The target is the non-canonical purine NTP pyrophosphatase from Eubacteriales.

Target sequence: MIKPMRFVTGNKRKIEEYTRLLEPYTFIPVRLIVREPQGDDQREIVRRKVLMAFAEKRASLFVDHTGLSIEAWNELPGGLTPEIWSKLGMQGFLRLMQCETNRKVTLRTIIGYCCSRRIQIFEAEMQGVVATQPDGAGDTWECLFIPEGFDKSLASLTVEERIKVTARAKAARKFKKFLDSQAVRTW

Starting minibinder sequence: MIEEVREALRKLGFSEEKVEKIIRVLREEFGEDSPDAWEVFLFVVKQQIKKRKQLEEYALESSS

Modelled complex:
Amino acid sequence: MIKPMRFVTGNKRKIEEYTRLLEPYTFIPVRLIVREPQGDDQREIVRRKVLMAFAEKRASLFVDHTGLSIEAWNELPGGLTPEIWSKLGMQGFLRLMQCETNRKVTLRTIIGYCCSRRIQIFEAEMQGVVATQPDGAGDTWECLFIPEGFDKSLASLTVEERIKVTARAKAARKFKKFLDSQAVRTW
Amino acid sequence: MIEEVREALRKLGFSEEKVEKIIRVLREEFGEDSPDAWEVFLFVVKQQIKKRKQLEEYALESSS
């Protein structure tokens, strides 16, 4: 019996987005019992997380990770964006960016997939700037990222906009293309 | 801890002016009684230093 694919997350917004992005493929959201790994860069973090999750769950699954690389900060915080955000928050980030004329930031999303020990990585980037003031609902870094070509933050985009333009959407389309190739191979 | 963060920021290539601005903001945001926050920030900077050193080593391999 083939178990349904799992998605390691506790984030309801991610569940909604991937549900739309991966149609007709389905998944079951799960959480890890073990502590999430840390590492040097995003790919290493994702590889370690997906392997640990596979060992725990014994089912095919995927994880994702998003990091911000701020040009004026020599690409900090990178793959450790969640850790830094937990200590600085919105106001701390804004104060560090105060008076920076170079507000360029790259957002990178990486999806890791594991089925029977093979790891596949799907990634995409998007460019933007760090906002001068928060925009949109909530208190996440998405309130501070204004994508290139937009005049509002990620937090202010509708789900329809996000699934068309974001790095997550682009990475998920690569992942879906891989899944499509696996289904065709049975024939 | 603050001195370790200052040194790490220098190694990552920030100017002295920017190092002192960053330290000032972190003092205001973390306070002096939040060693966990200072340790997390130091760890993040050290990981970026390590990443840059690895990239430089790859470049040297191609030239040597």

All structures and outcomes described here are computed predictions, and none has been measured.

The first variant changes binder Leu26 to Gly and Ala37 to Asn, and is far inferior to the starting design by the score. Originally, Leu26 in helix 2 just grazes target Leu88, while Ala37 in helix 3 rests against target Lys87. The variant cannot be placed reliably on the target. Glycine may destabilize the helix, or asparagine may crowd the lysine, but the two effects cannot be separated. The starting design remains the incumbent, the design on which further substitutions are made.

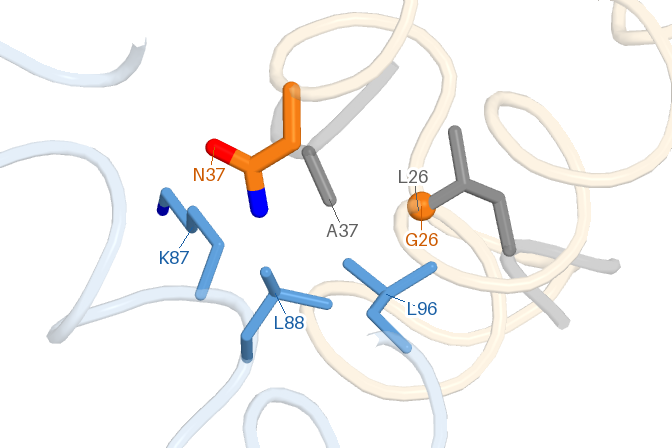
Leu26 to Gly and Ala37 to Asn laid onto the starting pose, with old side chains in gray, new ones in orange, and target Lys87, Leu88 and Leu96 in blue. The close-ups each come from a single predicted structure, whose polar contacts are dashed; only those that persist from model to model count as bonds in the text.

Changing binder Pro35 to Glu leaves the score essentially level. Neither residue makes a lasting contact with the target from this position early in helix 3, which probably explains the indifference. The incumbent is kept.

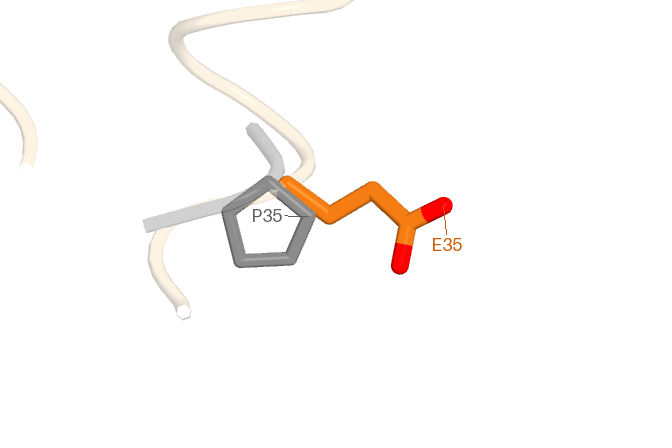
Pro35 to Glu, with no target residue near enough to be drawn.

With Ala37 to Gln alone, the binder is inferior by the score. The methyl group that lay against target Lys87 gives way to a longer polar side chain, and the predicted arrangement of the complex becomes uncertain. Space beside the lysine appears to be limited, so that a small residue suits it. The substitution is dropped.

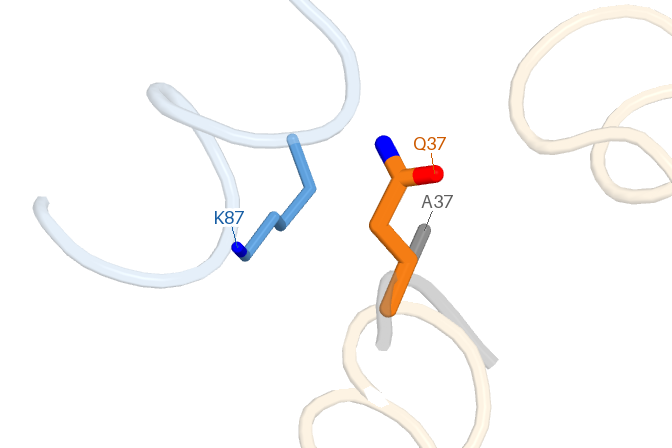
Ala37 to Gln beside target Lys87.

The substitution of binder Lys18 to Glu is markedly inferior by the score. In the incumbent, this helix 2 lysine donates a hydrogen bond to the backbone of target Ala72 and forms a salt bridge with target Glu100. Glutamate can do neither and would bring a like charge toward Glu100, a likely reason that no dependable pose emerges. Lys18 stays.

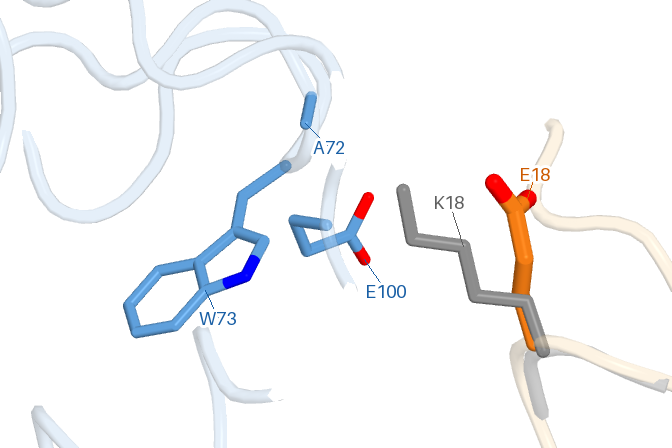
Lys18 to Glu laid onto the incumbent's pose, with target Ala72, Trp73 and Glu100.

A variant combining binder Leu26 to Ala and Arg52 to Asn is inferior by a wide margin, and is set aside. The original residues only brush the target, at Leu88 and Asn74 respectively, so their contacts hardly explain why the variant has no settled placement. Both variants that shorten Leu26 fare badly, which suggests that it supports the binder's own fold, although neither tests it alone.

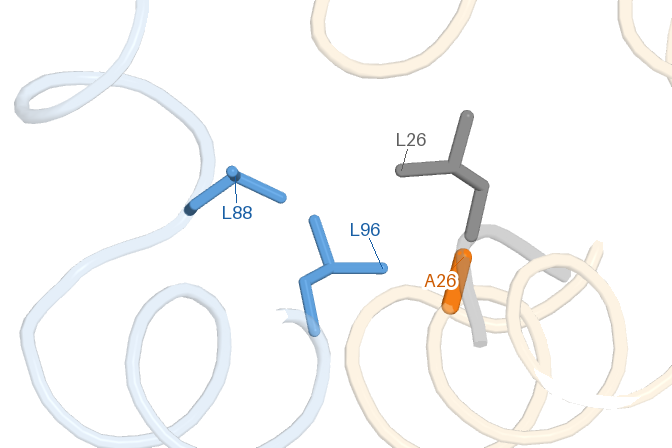
Leu26 to Ala near target Leu88 and Leu96.

Changing binder Ile22 to Met gives a design that is superior by the score. Both side chains lie against target Leu96, and binder Lys21 loses a hydrogen bond to the backbone of target Gln98, so the contacts do not account for the gain. Unbranched, flexible methionine may fit this hydrophobic surface more easily and sit better in a helix. The variant becomes the incumbent.

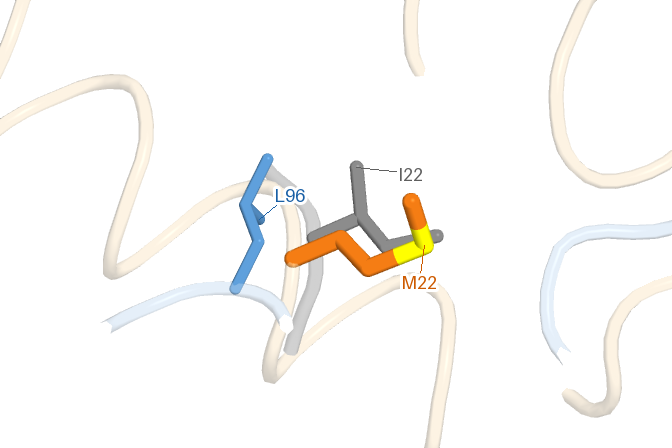
Ile22 to Met against target Leu96.

Together, binder Met22 to Gln and Glu29 to Lys are far inferior to the new incumbent by the score. Met22 had covered target Leu96, while Glu29 lay against target Gly92 and paired with Arg95. The variant offers a polar amide to the leucine and a positive charge to the arginine. Either mismatch could explain its unreliable pose, and neither substitution is kept.

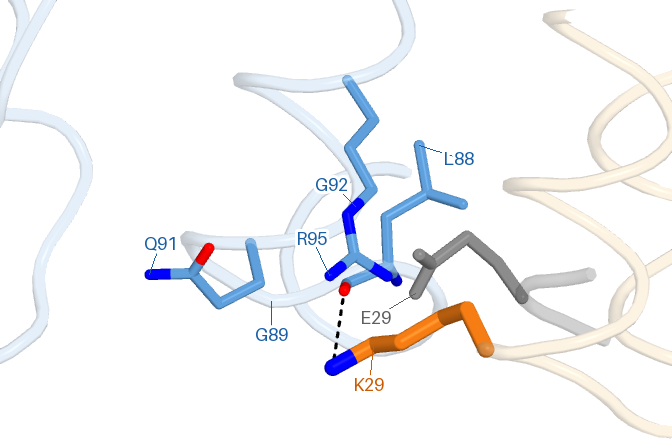
Glu29 to Lys among target Leu88, Gly92 and Arg95.

When binder Phe14 to Leu is paired with Arg52 to Asn, the result is superior by the score. In the loop before helix 2, leucine keeps the phenylalanine's contacts with target Trp73 and Asn74 but gives up Leu76. In helix 3, Asn52 forms a hydrogen bond to the backbone of target Asn74, which the arginine scarcely reached. Packing also appears between binder Lys18 and target Glu100, binder Met22 and target Trp73, and binder Glu29 and target Leu88, as though helix 2 had settled closer. The credit cannot be divided from this variant, and both substitutions are carried forward. The presence of Asn52 here does make Leu26 to Ala the likelier cause of the earlier pair's decline.

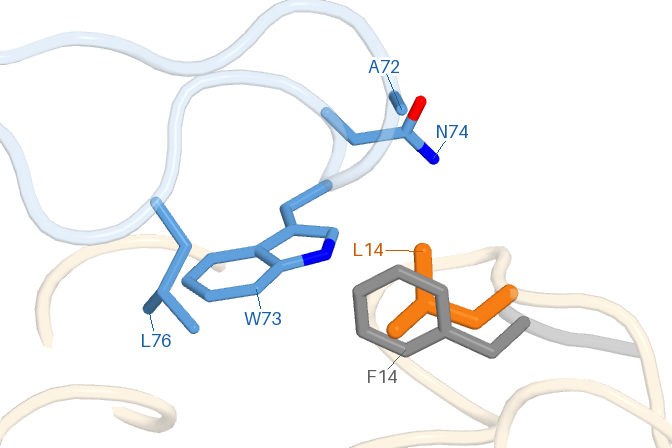
Phe14 to Leu beside target Ala72, Trp73, Asn74 and Leu76.

By the score, binder Gln48 to Phe is greatly inferior. Like the glutamine, the ring lies along target Glu75 and Leu76, and it also reaches Pro77, while binder Gln47 gains a contact with target Asp40. However, binder Phe43 leaves target Leu80, and Asn52 loses its hydrogen bond to the target backbone. The bulky ring seems to shift helix 3, adding local contact at the expense of more valuable interactions on either side. Gln48 is retained.

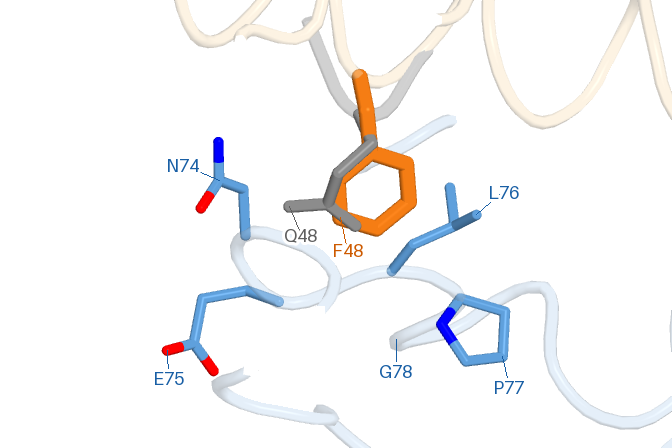
Gln48 to Phe along the target loop from Asn74 to Gly78.

The variant carrying binder Ala37 to Ser and Val40 to Thr is superior by the score. Its contacts are unchanged, with position 37 against target Lys87 and position 40 against target Glu83 and Lys87. Each substitution supplies a hydroxyl with little change in size, which may suit these charged neighbours better than pure hydrocarbon does. No new hydrogen bond is evident, however, and neither substitution is tested alone. Both pass into the incumbent.

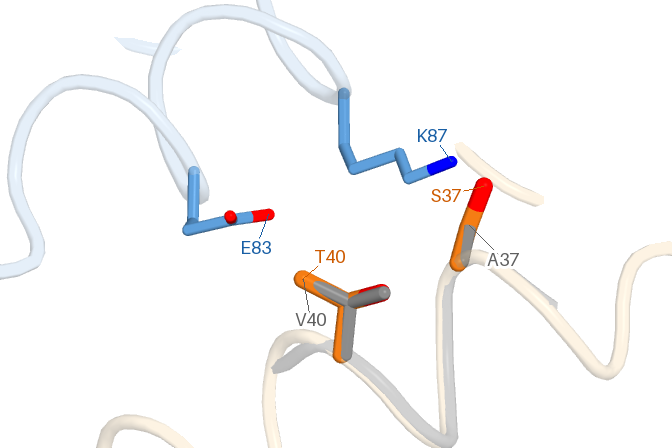
Ala37 to Ser and Val40 to Thr facing target Glu83 and Lys87.

Binder Gln54 to Arg scores about the same as the incumbent. The glutamine has no persistent partner, whereas the arginine forms a salt bridge with target Asp40, and binder Gln47 gains a hydrogen bond to that residue's backbone. Polar interactions at the rim may earn little because water competes for them. The substitution is not adopted.

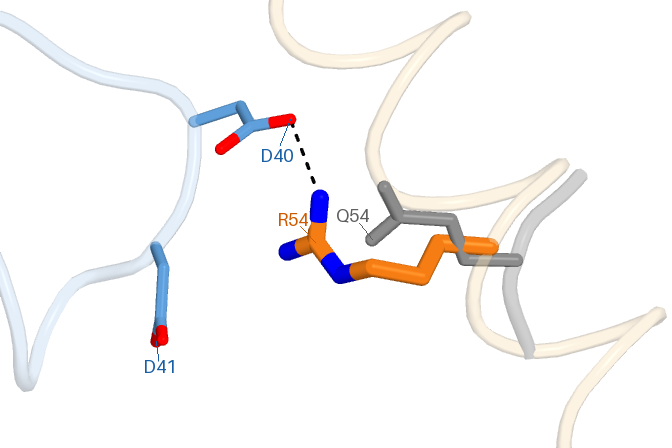
Gln54 to Arg near target Asp40 and Asp41.

The score is about unchanged when binder Val44 goes to Ala. Valine touches target Pro77, Leu80 and Ile84 from the middle of helix 3, and alanine lets go of the proline while keeping the others. A methyl group appears sufficient on this hydrophobic patch, but it brings no advantage, and the incumbent keeps Val44.

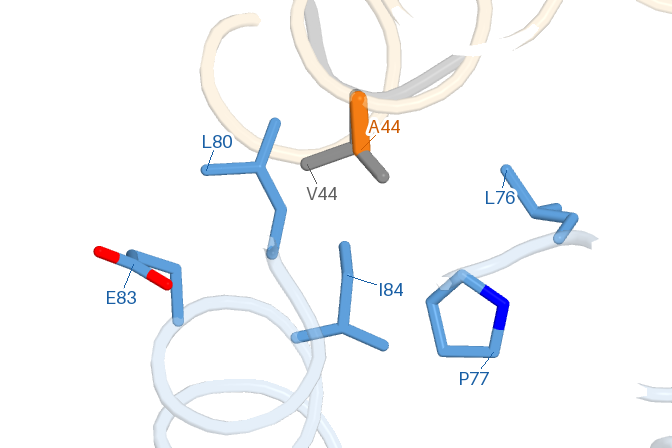
Val44 to Ala among target Pro77, Leu80 and Ile84.

Combining binder Val25 to Glu with Gln47 to Tyr yields a far inferior design by the score. In the incumbent, Val25 sits against target Arg95 and Leu96, and Gln47 against target Leu80. The variant is modelled in a different pose, where Glu25 grazes target Lys3 and Tyr47 lies against target Thr19, Arg20 and Glu23, with a hydrogen bond to the last. These contacts come from displacement and add nothing to the original site. A carboxylate beside target Leu96 is a plausible cause, though the tyrosine may contribute. Both substitutions are discarded.

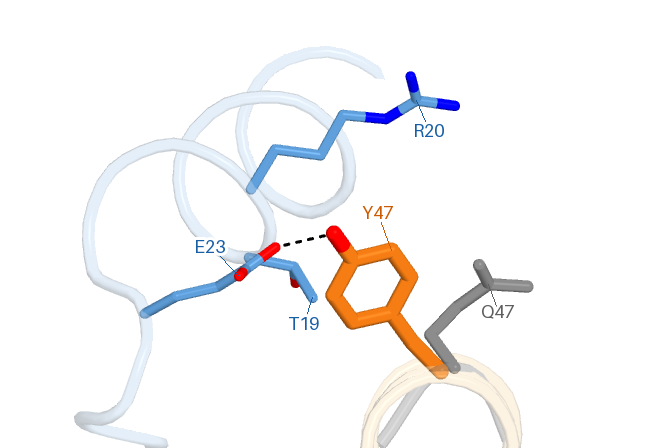
Gln47 to Tyr with the incumbent laid onto the variant's pose, showing target Thr19, Arg20 and Glu23.

Binder Val25 to Asp, made with Val44 to Leu, is inferior by a large margin. The valines had met target Arg95 and Leu96, and target Pro77, Leu80 and Ile84, respectively; without them the complex cannot be modelled with confidence. Aspartate is a poor helix former and a poor partner for leucine, and tolerance of a smaller residue at position 44 need not extend to a larger one. Either could be responsible, and the incumbent stands.

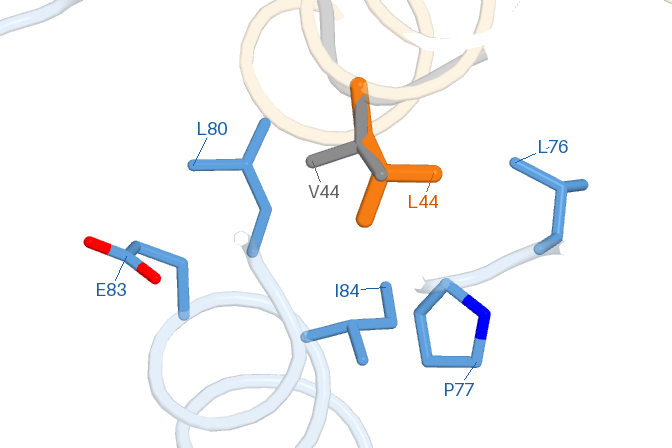
Val44 to Leu among target Leu76, Pro77, Leu80 and Ile84.

A design with binder Val25 to Phe and Gln48 to Asn is much inferior by the score, and is not kept. Its placement is too uncertain to show new contacts. Phenylalanine may be too large for the space by target Arg95 and Leu96, while asparagine may be too short to reach target Glu75 and Leu76. Every replacement of Val25 has accompanied a large decline, though always alongside a second substitution.

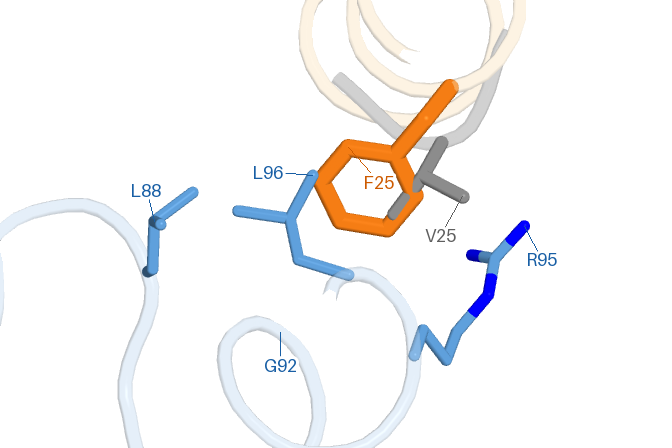
Val25 to Phe near target Leu88, Gly92, Arg95 and Leu96.

Changing binder Asn52 to Ala makes the design inferior by the score. The hydrogen bond to the backbone of target Asn74 disappears, and alanine finds no stable contact in its place. This single substitution supports the inference that Asn52 contributed to the earlier gain made with Phe14 to Leu, although it leaves the leucine's share unknown. Asn52 remains.

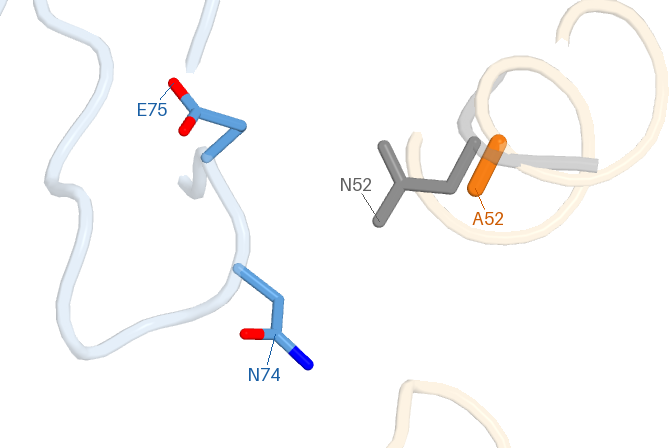
Asn52 to Ala beside target Asn74 and Glu75.

The pair of binder Lys18 to Asn and Met22 to Val proves far inferior by the score. In the incumbent, Lys18 engages target Ala72 and Glu100, and Met22 spans target Trp73 and Leu96; the variant has no trustworthy pose. Asparagine lacks the lysine's charge and reach, and valine is shorter than methionine and branched like the original isoleucine. Both might loosen helix 2 on the target, and neither is carried forward.

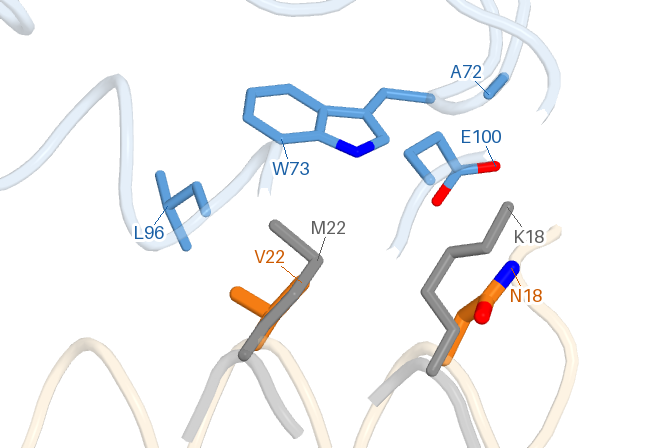
Lys18 to Asn and Met22 to Val with target Ala72, Trp73, Leu96 and Glu100.

With binder Lys21 to Glu and Gln47 to Arg, the variant is on a par with the incumbent. Position 21 touches target Cys99 with either charge, while Arg47 keeps the contact with target Leu80 and adds packing and a salt bridge to target Asp40. As with Arg54, pairing with this aspartate brings no evident benefit, although the two substitutions could offset each other. The incumbent is unchanged.

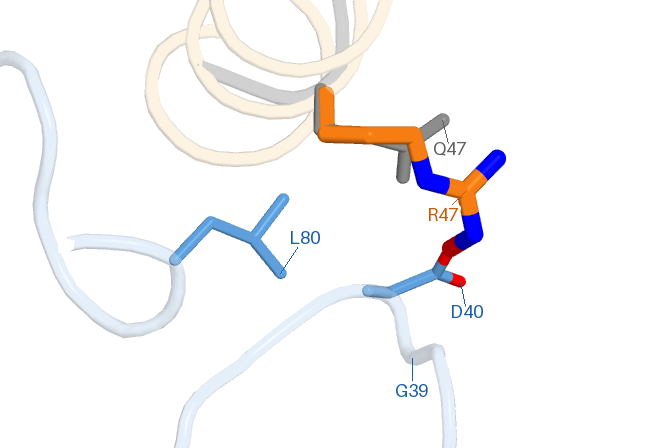
Gln47 to Arg near target Gly39, Asp40 and Leu80.

The best design overall therefore carries Phe14 to Leu, Ile22 to Met, Ala37 to Ser, Val40 to Thr and Arg52 to Asn. It is far superior to the starting design by the score, and its interface is predicted with confidence.

Final sequence: MIEEVREALRKLGLSEEKVEKMIRVLREEFGEDSPDSWETFLFVVKQQIKKNKQLEEYALESSS

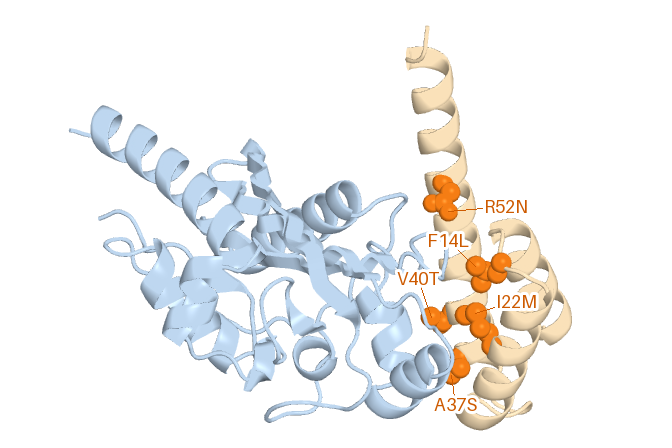
The whole final complex, with the target in pale blue, the binder in pale orange, and side chains that differ from the start as orange spheres.

Against this target, the predictions favor a hydrophobic centre bordered by complementary charges, presented mainly by helices 2 and 3. On helix 2, they favor flexible, nonpolar Met22 against target Trp73 and Leu96, apparently supported by compact Val25 and full-length Leu26. Around these lie a long positive side chain at binder position 18, for target Ala72 and Glu100, and acidic residues at 28 and 29, for target Arg95. On helix 3, the favored design places small hydroxyl-bearing residues at 37 and 40 beside target Lys87, and nonpolar Phe41, Phe43 and Val44 over the patch formed by target Leu80 and Ile84, with alanine also tolerated at 44. The target loop from Trp73 to Leu76 is met by binder Leu12, Leu14 and Gln48, and by Asn52 with its hydrogen bond to the backbone.

The predictions most directly disfavor an acid at binder position 18, a long side chain such as glutamine at 37, a bulky ring at 48 and loss of the hydrogen bond at 52. Paired substitutions also argue, less certainly, against shortening Leu26, placing charge or bulk at 25, putting a polar or short residue at 22, and reversing the charge at 29. Extra salt bridges to target Asp40 bring no clear predicted gain, and preserving the fit of the central contacts appears to matter more than adding new ones at the edge.